# Design review: a minibinder against a YbjN domain-containing protein

The target is a YbjN domain-containing protein from Acidimicrobiales.

Target sequence: MRRRPHRRHHGFRQALESFFAIEGWPYAPTDVAEVLQTRYGGRTTDWVCLAEIREPGHQLVFYSLVPERGPADRFPEICEYITRANFGLAIGNFELDMHDGEIRYKTSIDVEGATITPAMVKQIVHANVIVTGLYLPGLLAVISGELSATEAIGLAEPPG

Starting binder sequence: MSREKWERLFTEENLRYLAEQIYKTKNEYILRLFLSLMGEKNRKRFFKALKEVVEEEERKKRR

The predicted pose of the binder on its target:
Amino acid sequence: MRRRPHRRHHGFRQALESFFAIEGWPYAPTDVAEVLQTRYGGRTTDWVCLAEIREPGHQLVFYSLVPERGPADRFPEICEYITRANFGLAIGNFELDMHDGEIRYKTSIDVEGATITPAMVKQIVHANVIVTGLYLPGLLAVISGELSATEAIGLAEPPG
Amino acid sequence: MSREKWERLFTEENLRYLAEQIYKTKNEYILRLFLSLMGEKNRKRFFKALKEVVEEEERKKRR
């Protein structure tokens, strides 16, 4: 008789789907069973978000995908901007894939040996999309070349 | 260090944005997190922005 896992991955997906239902967030499956897709509307534009269930590691990972890729000639400025933005953030960080210019904000939670709840999902999801929205206007200006990293950070976090 | 960064981040524009997001999400844990990063001056500015957001949303509902 095979023993079944006692709902660990079931609990993660249930918590995630319960969060979306409670919040009234439309979401869709993707080609990967462990990944759900949704969108969030900020002050500049909306963007795609991915929620990934990593059962072997007992992790939930949430991504806000920046809607523009960084062109390679802007990578030094993008790296400076996100490095300055990331420093001091308690929850999550921006990432740049130097291979293709993809930029995303990542939050995650590891609940080895515990049950994930919709409230925990709510915290990592909302922290993600709110912080993404704080920095996104400056990041888009850096990507486009409208502002240098120094100029964009100076507008987002002006000296006191 | 983290508090100093956040004090610089609390511009009028960003406080308004945060107020809008708190109103939209109703997330009390994130509200408490951001309030813990604010000094008394910025808390007053934030609640002023939140009051304005609420009043704007109430005007929309009266239509």
């Amino acid at each position: 008789m095979r023993r079944r896992p006692h709902r660990r991955h079931h609990g993660f997906r249930q918590a995630l789907e319960s969060f979306f239902a409670i919040e009234g967030w439309p979401y869709a499956p993707t080609d990967v069973a462990e990944v759900l897709q949704t969108r969030y509307g900020g002050r500049t534009t909306d963007w795609v978000c991915l929620a990934e269930i990593r059962e072997p590691g007992h992790q939930l990972v949430f991504y806000s995908l920046v809607p523009e890729r960084g062109p390679a000639d802007r990578f030094p400025e993008i790296c400076e901007y996100i490095t300055r933005a990331n420093f001091g953030l308690a929850i999550g960080n921006f990432e740049l894939d130097m291979h293709d210019g993809e930029i995303r904000y990542k939050t995650s939670i590891d609940v080895e040996g515990a049950t994930i709840t919709p409230a925990m999902v709510k915290q990592i999801v909302h922290a993600n999309v709110i912080v993404t929205g704080l920095y996104l206007p400056g990041l888009l200006a850096v990507i486009s070349g409208e502002l240098s990293a120094t100029e964009a950070i100076g507008l987002a976090e002006p000296p006191g | 260090m983290s508090r100093e960064k956040w004090e610089r981040l609390f511009t009028e524009e960003n406080l308004r944005y945060l107020a809008e997001q708190i109103y939209k999400t109703k997330n009390e844990y994130i509200l408490r997190l951001f309030l813990s990063l604010m000094g008394e001056k910025n808390r007053k500015r934030f609640f002023k922005a939140l009051k304005e957001v609420v009043e704007e949303e109430e005007r929309k509902k009266r239509r």

None of these binders has been made or assayed; all structures and binding effects are predictions.

## 1. R8->I

Predicted binding deteriorates after the binder substitution R8->I. In helix 1, R8 forms a salt bridge with target E157 and lies against P158 and P159. Isoleucine reaches only target G154, and binder K5 loses its hydrogen bond to target Y135. Arginine's length and charge probably both matter, and the starting design remains the parent.

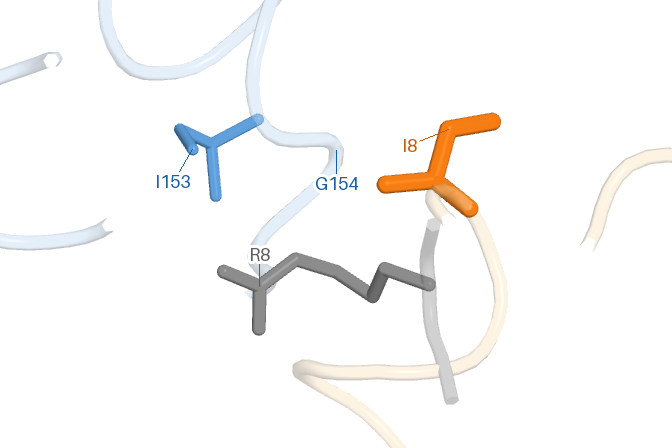
R8->I near target I153 and G154, with the old binder overlaid on the new pose (old side chain gray, new orange, target blue). Here and below, any dashes link polar atoms that lie close in one sampled model; some don't hold up in repeat predictions, and the text doesn't count them.

## 2. I30->S

Weaker binding is computed for I30->S. In helix 3, isoleucine rests on target A127, whereas serine only grazes Q123, H126 and I130. A small polar side chain likely leaves this nonpolar spot poorly covered, so the parent keeps I30.

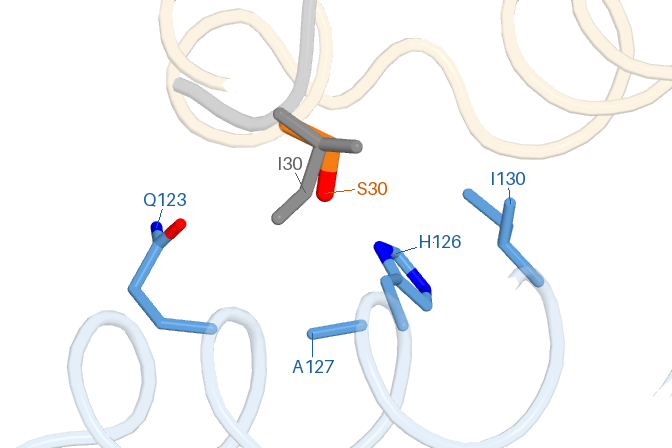
I30->S with target Q123, H126, A127 and I130.

## 3. Q21->E

According to the prediction, the Q21->E variant binds about as well as the parent. This helix 2 position keeps its hydrogen bond to target Y40 and its contact with I130, and glutamate adds packing against Y40. Either side chain can accept a hydroxyl's hydrogen bond, which may explain the tie. Q21 stays.

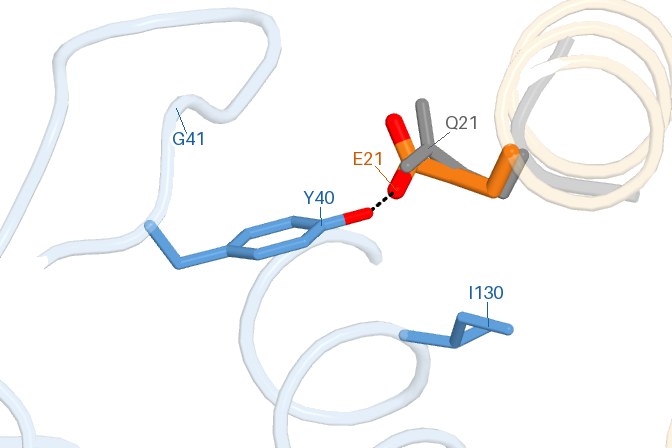
Q21->E with target Y40, G41 and I130.

## 4. L9->V

Our model suggests that L9->V enhances recognition of the target. The helix 1 side chain stays against target E157 but trades Y135 for L134. The shorter valine may sit more comfortably against this hydrophobic patch. This variant becomes the parent.

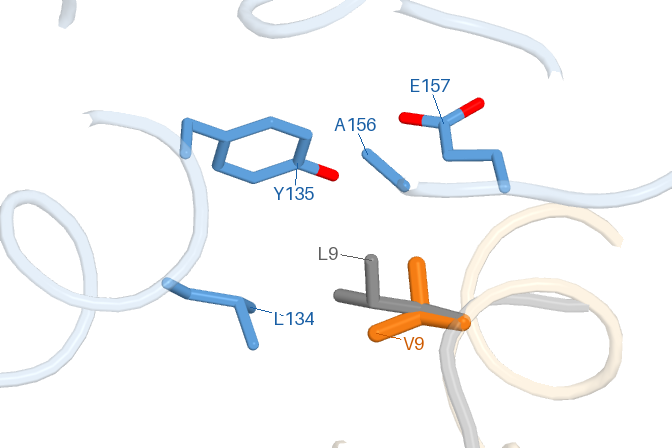
L9->V with target L134, Y135, A156 and E157.

## 5. M1->F, V9->I, Y29->F, F34->W

Introduced together, M1->F, V9->I, Y29->F and F34->W produce essentially no net change in predicted binding. Binder I9, F29 and W34 still meet target L134, Q123 and I130, respectively, although I9 drops E157. Binder position 1 leaves target F87 and only skims G88. Similar side chains seem tolerated, though their effects could cancel. None is kept.

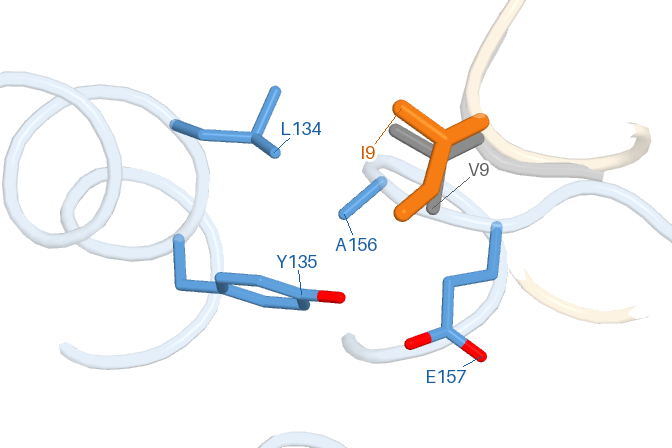
V9->I with target L134, Y135, A156 and E157.

## 6. Q21->E

Carrying Q21->E, now alongside V9, the binder forms a modelled interaction that roughly matches the parent's. Glutamate again preserves the hydrogen bond to target Y40 and adds packing there, without evident benefit. The parent is unchanged.

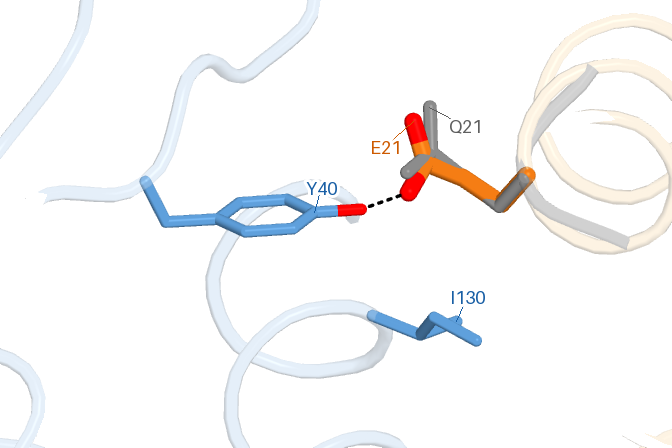
Q21->E with target Y40 and I130.

## 7. V54->T

Predicted binding remains comparable after V54->T. Neither side chain at this helix 4 position has a lasting contact with the target. Binder N27 stops packing against target H126, at no apparent cost. V54 is retained.

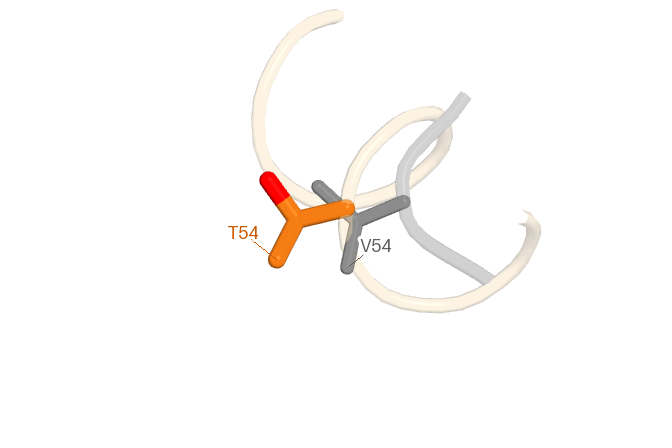
V54->T, with no target residue near enough to draw.

## 8. S2->N, Q21->E, N27->P

Much weaker binding is computed for S2->N, Q21->E and N27->P together. In the loop between binder helices 2 and 3, N27 hydrogen-bonds to target H126 and touches K122. Proline keeps only packing against H126, while binder N2 loosens the contact with target G88.

Q21->E is neutral alone, so suspicion falls on the others, particularly proline, which donates no hydrogen bond and constrains the backbone. Neither is isolated, and the variant is dropped.

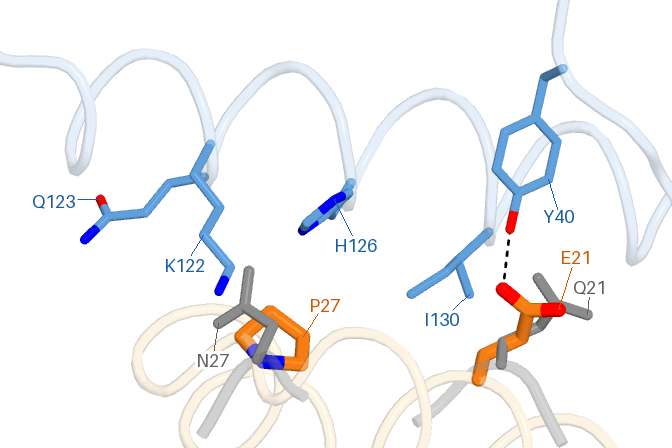
N27->P and Q21->E with target Y40, K122, H126 and I130.

## 9. S2->D, Q21->E, R63->Q

According to the prediction, the variant with S2->D, Q21->E and R63->Q binds better than the parent. Binder D2 only brushes target F87 and G88, E21 adds packing against target Y40, and the terminal Q63 has no stable partner. Binder Y17 gains a hydrogen bond to the backbone of target L134.

Aspartate may stabilize the start of helix 1, or the lower net positive charge may help, but no single substitution can be credited. All three carry forward.

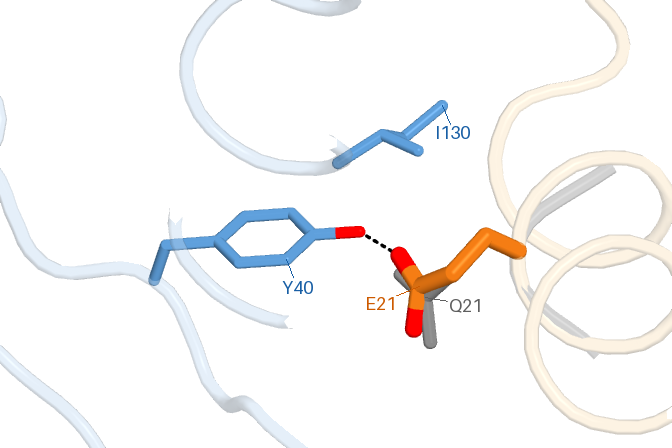
Q21->E beside target Y40 and I130.

## 10. K5->V, E21->L, N27->E, Y29->S

Our model suggests that combining K5->V, E21->L, N27->E and Y29->S severely hinders recognition, leaving no reliable binding pose. In the parent's helix 1, K5 hydrogen-bonds to target Y135 and the backbone of R84, A85 and F87, and pairs with E157. Valine can do none of this, nor can leucine hydrogen-bond to target Y40. Binder N27 and Y29 also contact the target around Q123, so the blame may be shared. The parent stands.

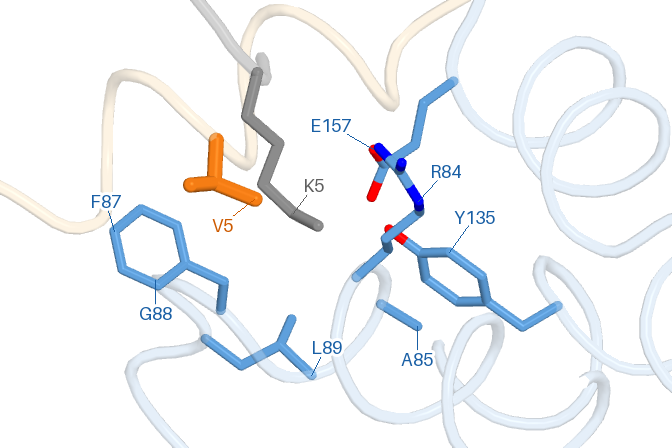
K5->V with target R84, A85, F87, Y135 and E157.

## 11. V9->F, K24->V, T25->Y

Introduced into the parent, V9->F, K24->V and T25->Y produce a large loss in predicted binding. Binder F9 meets target L134 and Y135, and binder Y25 extends beyond target H126 to E23 and Y40. Binder V24, however, gives up lysine's contacts with target Y40 and G41.

The binder shifts, and K5 loses part of its hold on target A85, F87 and G88. The added rings may push it out of place. Nothing is kept.

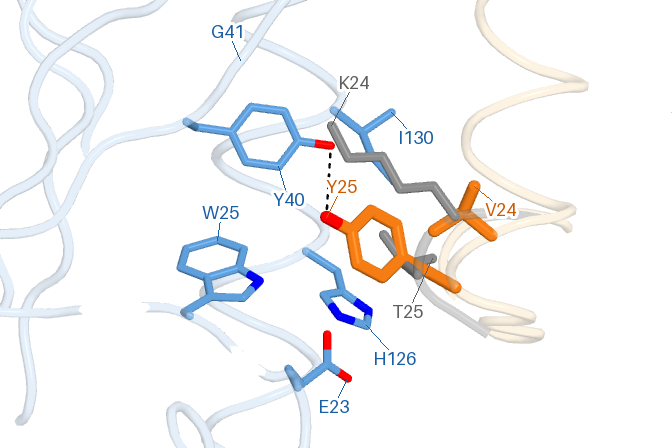
T25->Y and K24->V with target E23, Y40, G41 and H126.

## 12. D2->A, V9->L, E21->Q

Carrying D2->A, V9->L and E21->Q, the binder is expected to interact far more weakly than the parent. L9 returns to target Y135, Q21 still bonds to target Y40, and A2 scarcely reaches the target. Binder W6, N14 and Y17 lose hydrogen bonds to the target backbone at G88, A156 and I130, respectively. This fits the earlier preference for valine over leucine without isolating it. The parent is retained.

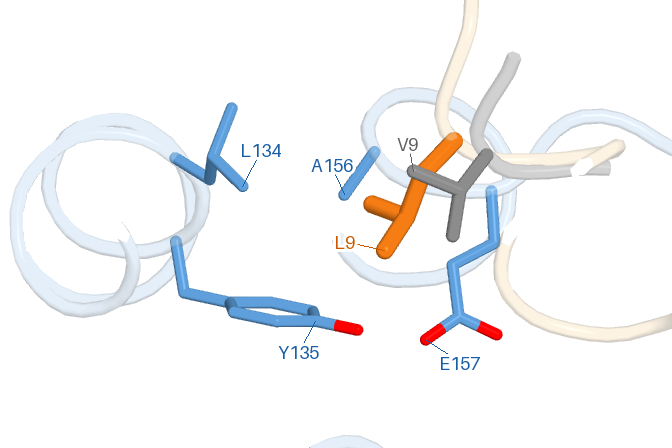
V9->L with target L134, Y135, A156 and E157.

## 13. N14->D

Predicted binding worsens after N14->D. This helix 2 residue stays on target L134 but exchanges a hydrogen bond to the A156 backbone for a salt bridge with R43. The binder moves, and K5 loses its bonds to the backbone of target R84, A85 and F87. The new charge pair plausibly pulls the binder away from more valuable contacts, and it is not adopted.

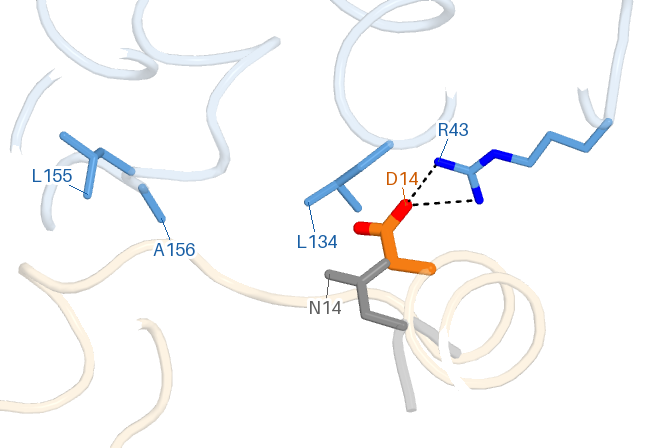
N14->D with target R43, L134, L155 and A156.

## 14. E12->D

Essentially unaltered binding is computed for E12->D. The substitution preserves the charge at a helix 2 position where neither residue consistently meets the target. The parent keeps E12.

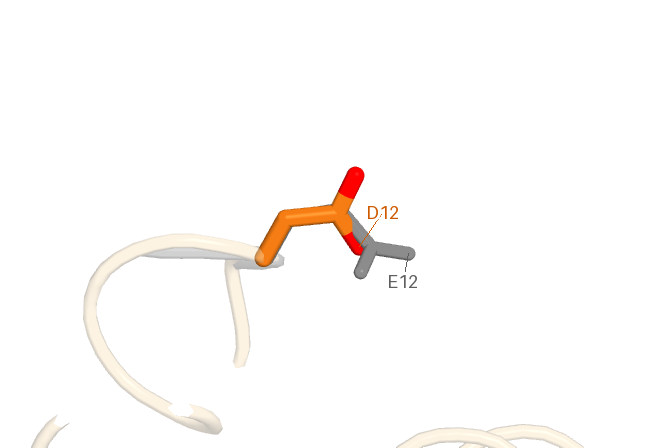
E12->D, with no target residue in drawing range.

## 15. R3->K

According to the prediction, the R3->K variant binds much as the parent does. This helix 1 position stays positive and without a steady partner. Binder Y17 loses its hydrogen bond to the target L134 backbone with no evident penalty. R3 stays.

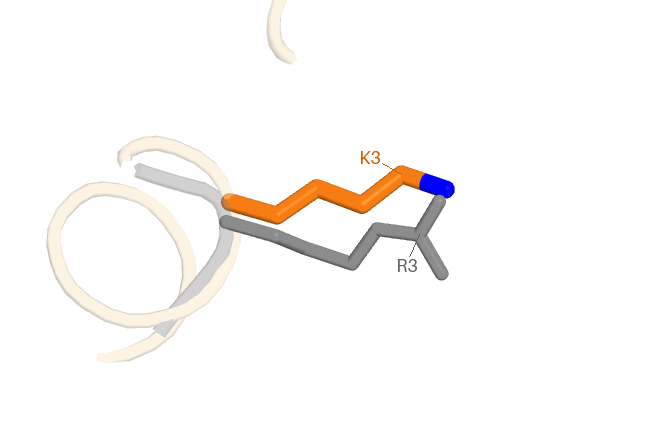
R3->K, with no target residue close enough to show.

## 16. M1->L, R8->A, R16->Q, Y17->N

Our model suggests that M1->L, R8->A, R16->Q and Y17->N together greatly impair recognition, and the binder cannot be placed with confidence. Alanine cannot replace R8's salt bridge to target E157. Asparagine is probably too small to replace Y17, which spreads from helix 2 across target R43, I130, G133 and L134. Any relief of repulsion between binder R16 and target R43 fails to compensate, and binder M1 has no lasting contact to lose. The variant is discarded.

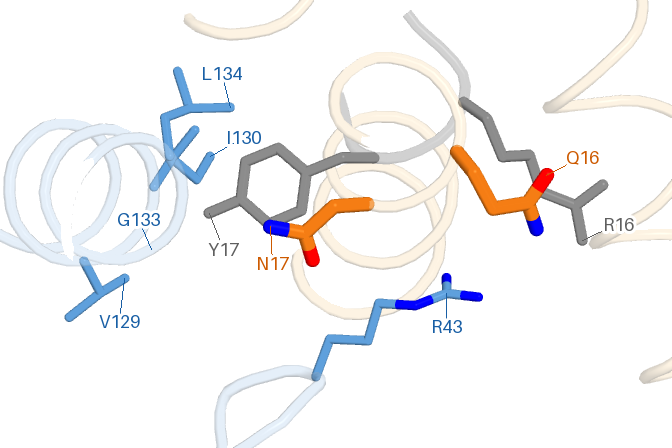
Y17->N and R16->Q with target R43, I130, G133 and L134.

## 17. V54->T

Introduced into the current parent, V54->T produces no appreciable change in predicted binding. The position again lies outside the interface. Binder N27 gains a hydrogen bond to the target K122 backbone without apparent benefit, and the parent is unchanged.

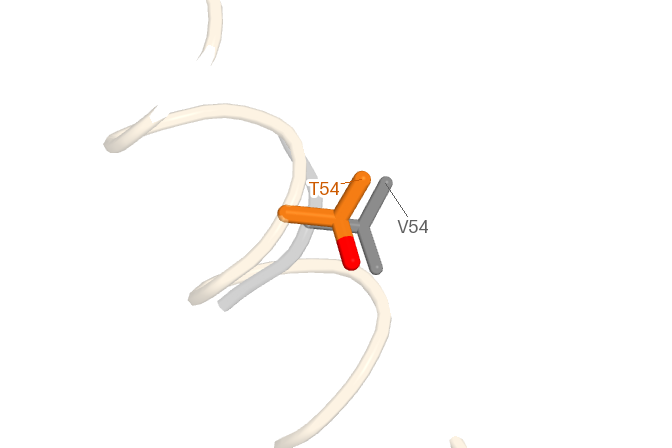
V54->T, with no target residue nearby to draw.

## 18. R3->K, E12->D, N14->G, R45->K

Carrying R3->K, E12->D, N14->G and R45->K, the binder forms a stronger modelled interaction than the parent. Only position 14 has steady target contacts beforehand, with L134 and A156, and glycine gives them up. Binder D2, K5 and W6 gain packing against target G88, L89 and L134, respectively, while other contacts lapse, including binder K24's with target Y40.

R3->K and E12->D are each neutral alone. Glycine may let helix 1 settle closer, but its effect is not separated from R45->K or the combination. All four are kept.

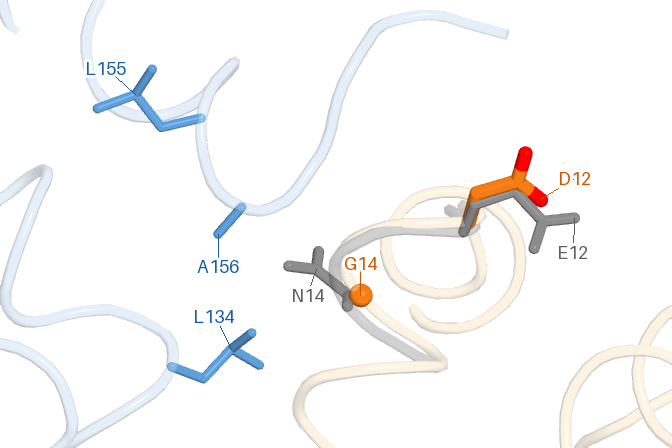
N14->G and E12->D with target L134, L155 and A156.

## 19. K5->R, R8->Y, Y29->F

Predicted binding deteriorates sharply after K5->R, R8->Y and Y29->F, and no dependable pose emerges. Arginine keeps the charge, but its broad tip may not fit lysine's site by target R84, A85 and F87. Tyrosine cannot form R8's salt bridge with target E157. Y29->F, tolerated in variant 5, is the least likely cause. The parent stands.

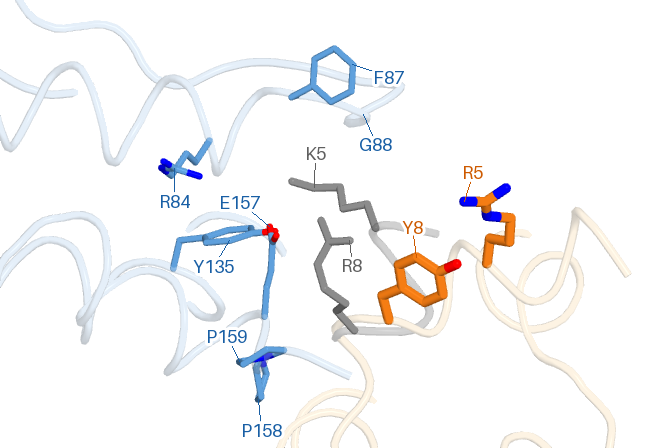
K5->R and R8->Y overlaid on the parent's pose, with target R84, F87, Y135 and E157.

## The final design

Variant 18 is the best overall and is predicted to bind far better than the start, with a confidently modelled interface. It carries S2->D, R3->K, L9->V, E12->D, N14->G, Q21->E, R45->K and R63->Q.

Final sequence: MDKEKWERVFTDEGLRYLAEEIYKTKNEYILRLFLSLMGEKNRKKFFKALKEVVEEEERKKRQ

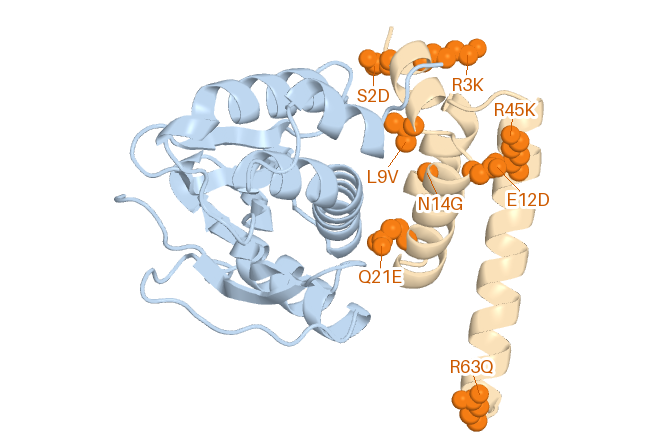
The final complex, with the target pale blue, the binder pale orange and substituted side chains as orange spheres.

## What this target wants from a binder

The predictions favor binder K5 among the backbone carbonyls of target R84, A85 and F87, with both K5 and R8 paired to target E157. They favor hydrophobic cover of target A127, I130 and L134, supplied by binder I30, a compact V9 and the aromatic W6, Y17 and F34. Polar contacts complete the interface: binder glutamate or glutamine at 21 for target Y40, and binder N27 for target H126. The best design also has glycine at 14.

The predictions argue against isoleucine at binder position 8, serine at 30 and aspartate at 14, each tested alone. Combined substitutions warn, less specifically, against replacing K5 or Y17, placing proline at 27, or adding rings at 9 and 25 while removing K24. New contacts do not appear to pay when they come with K5 being dislodged.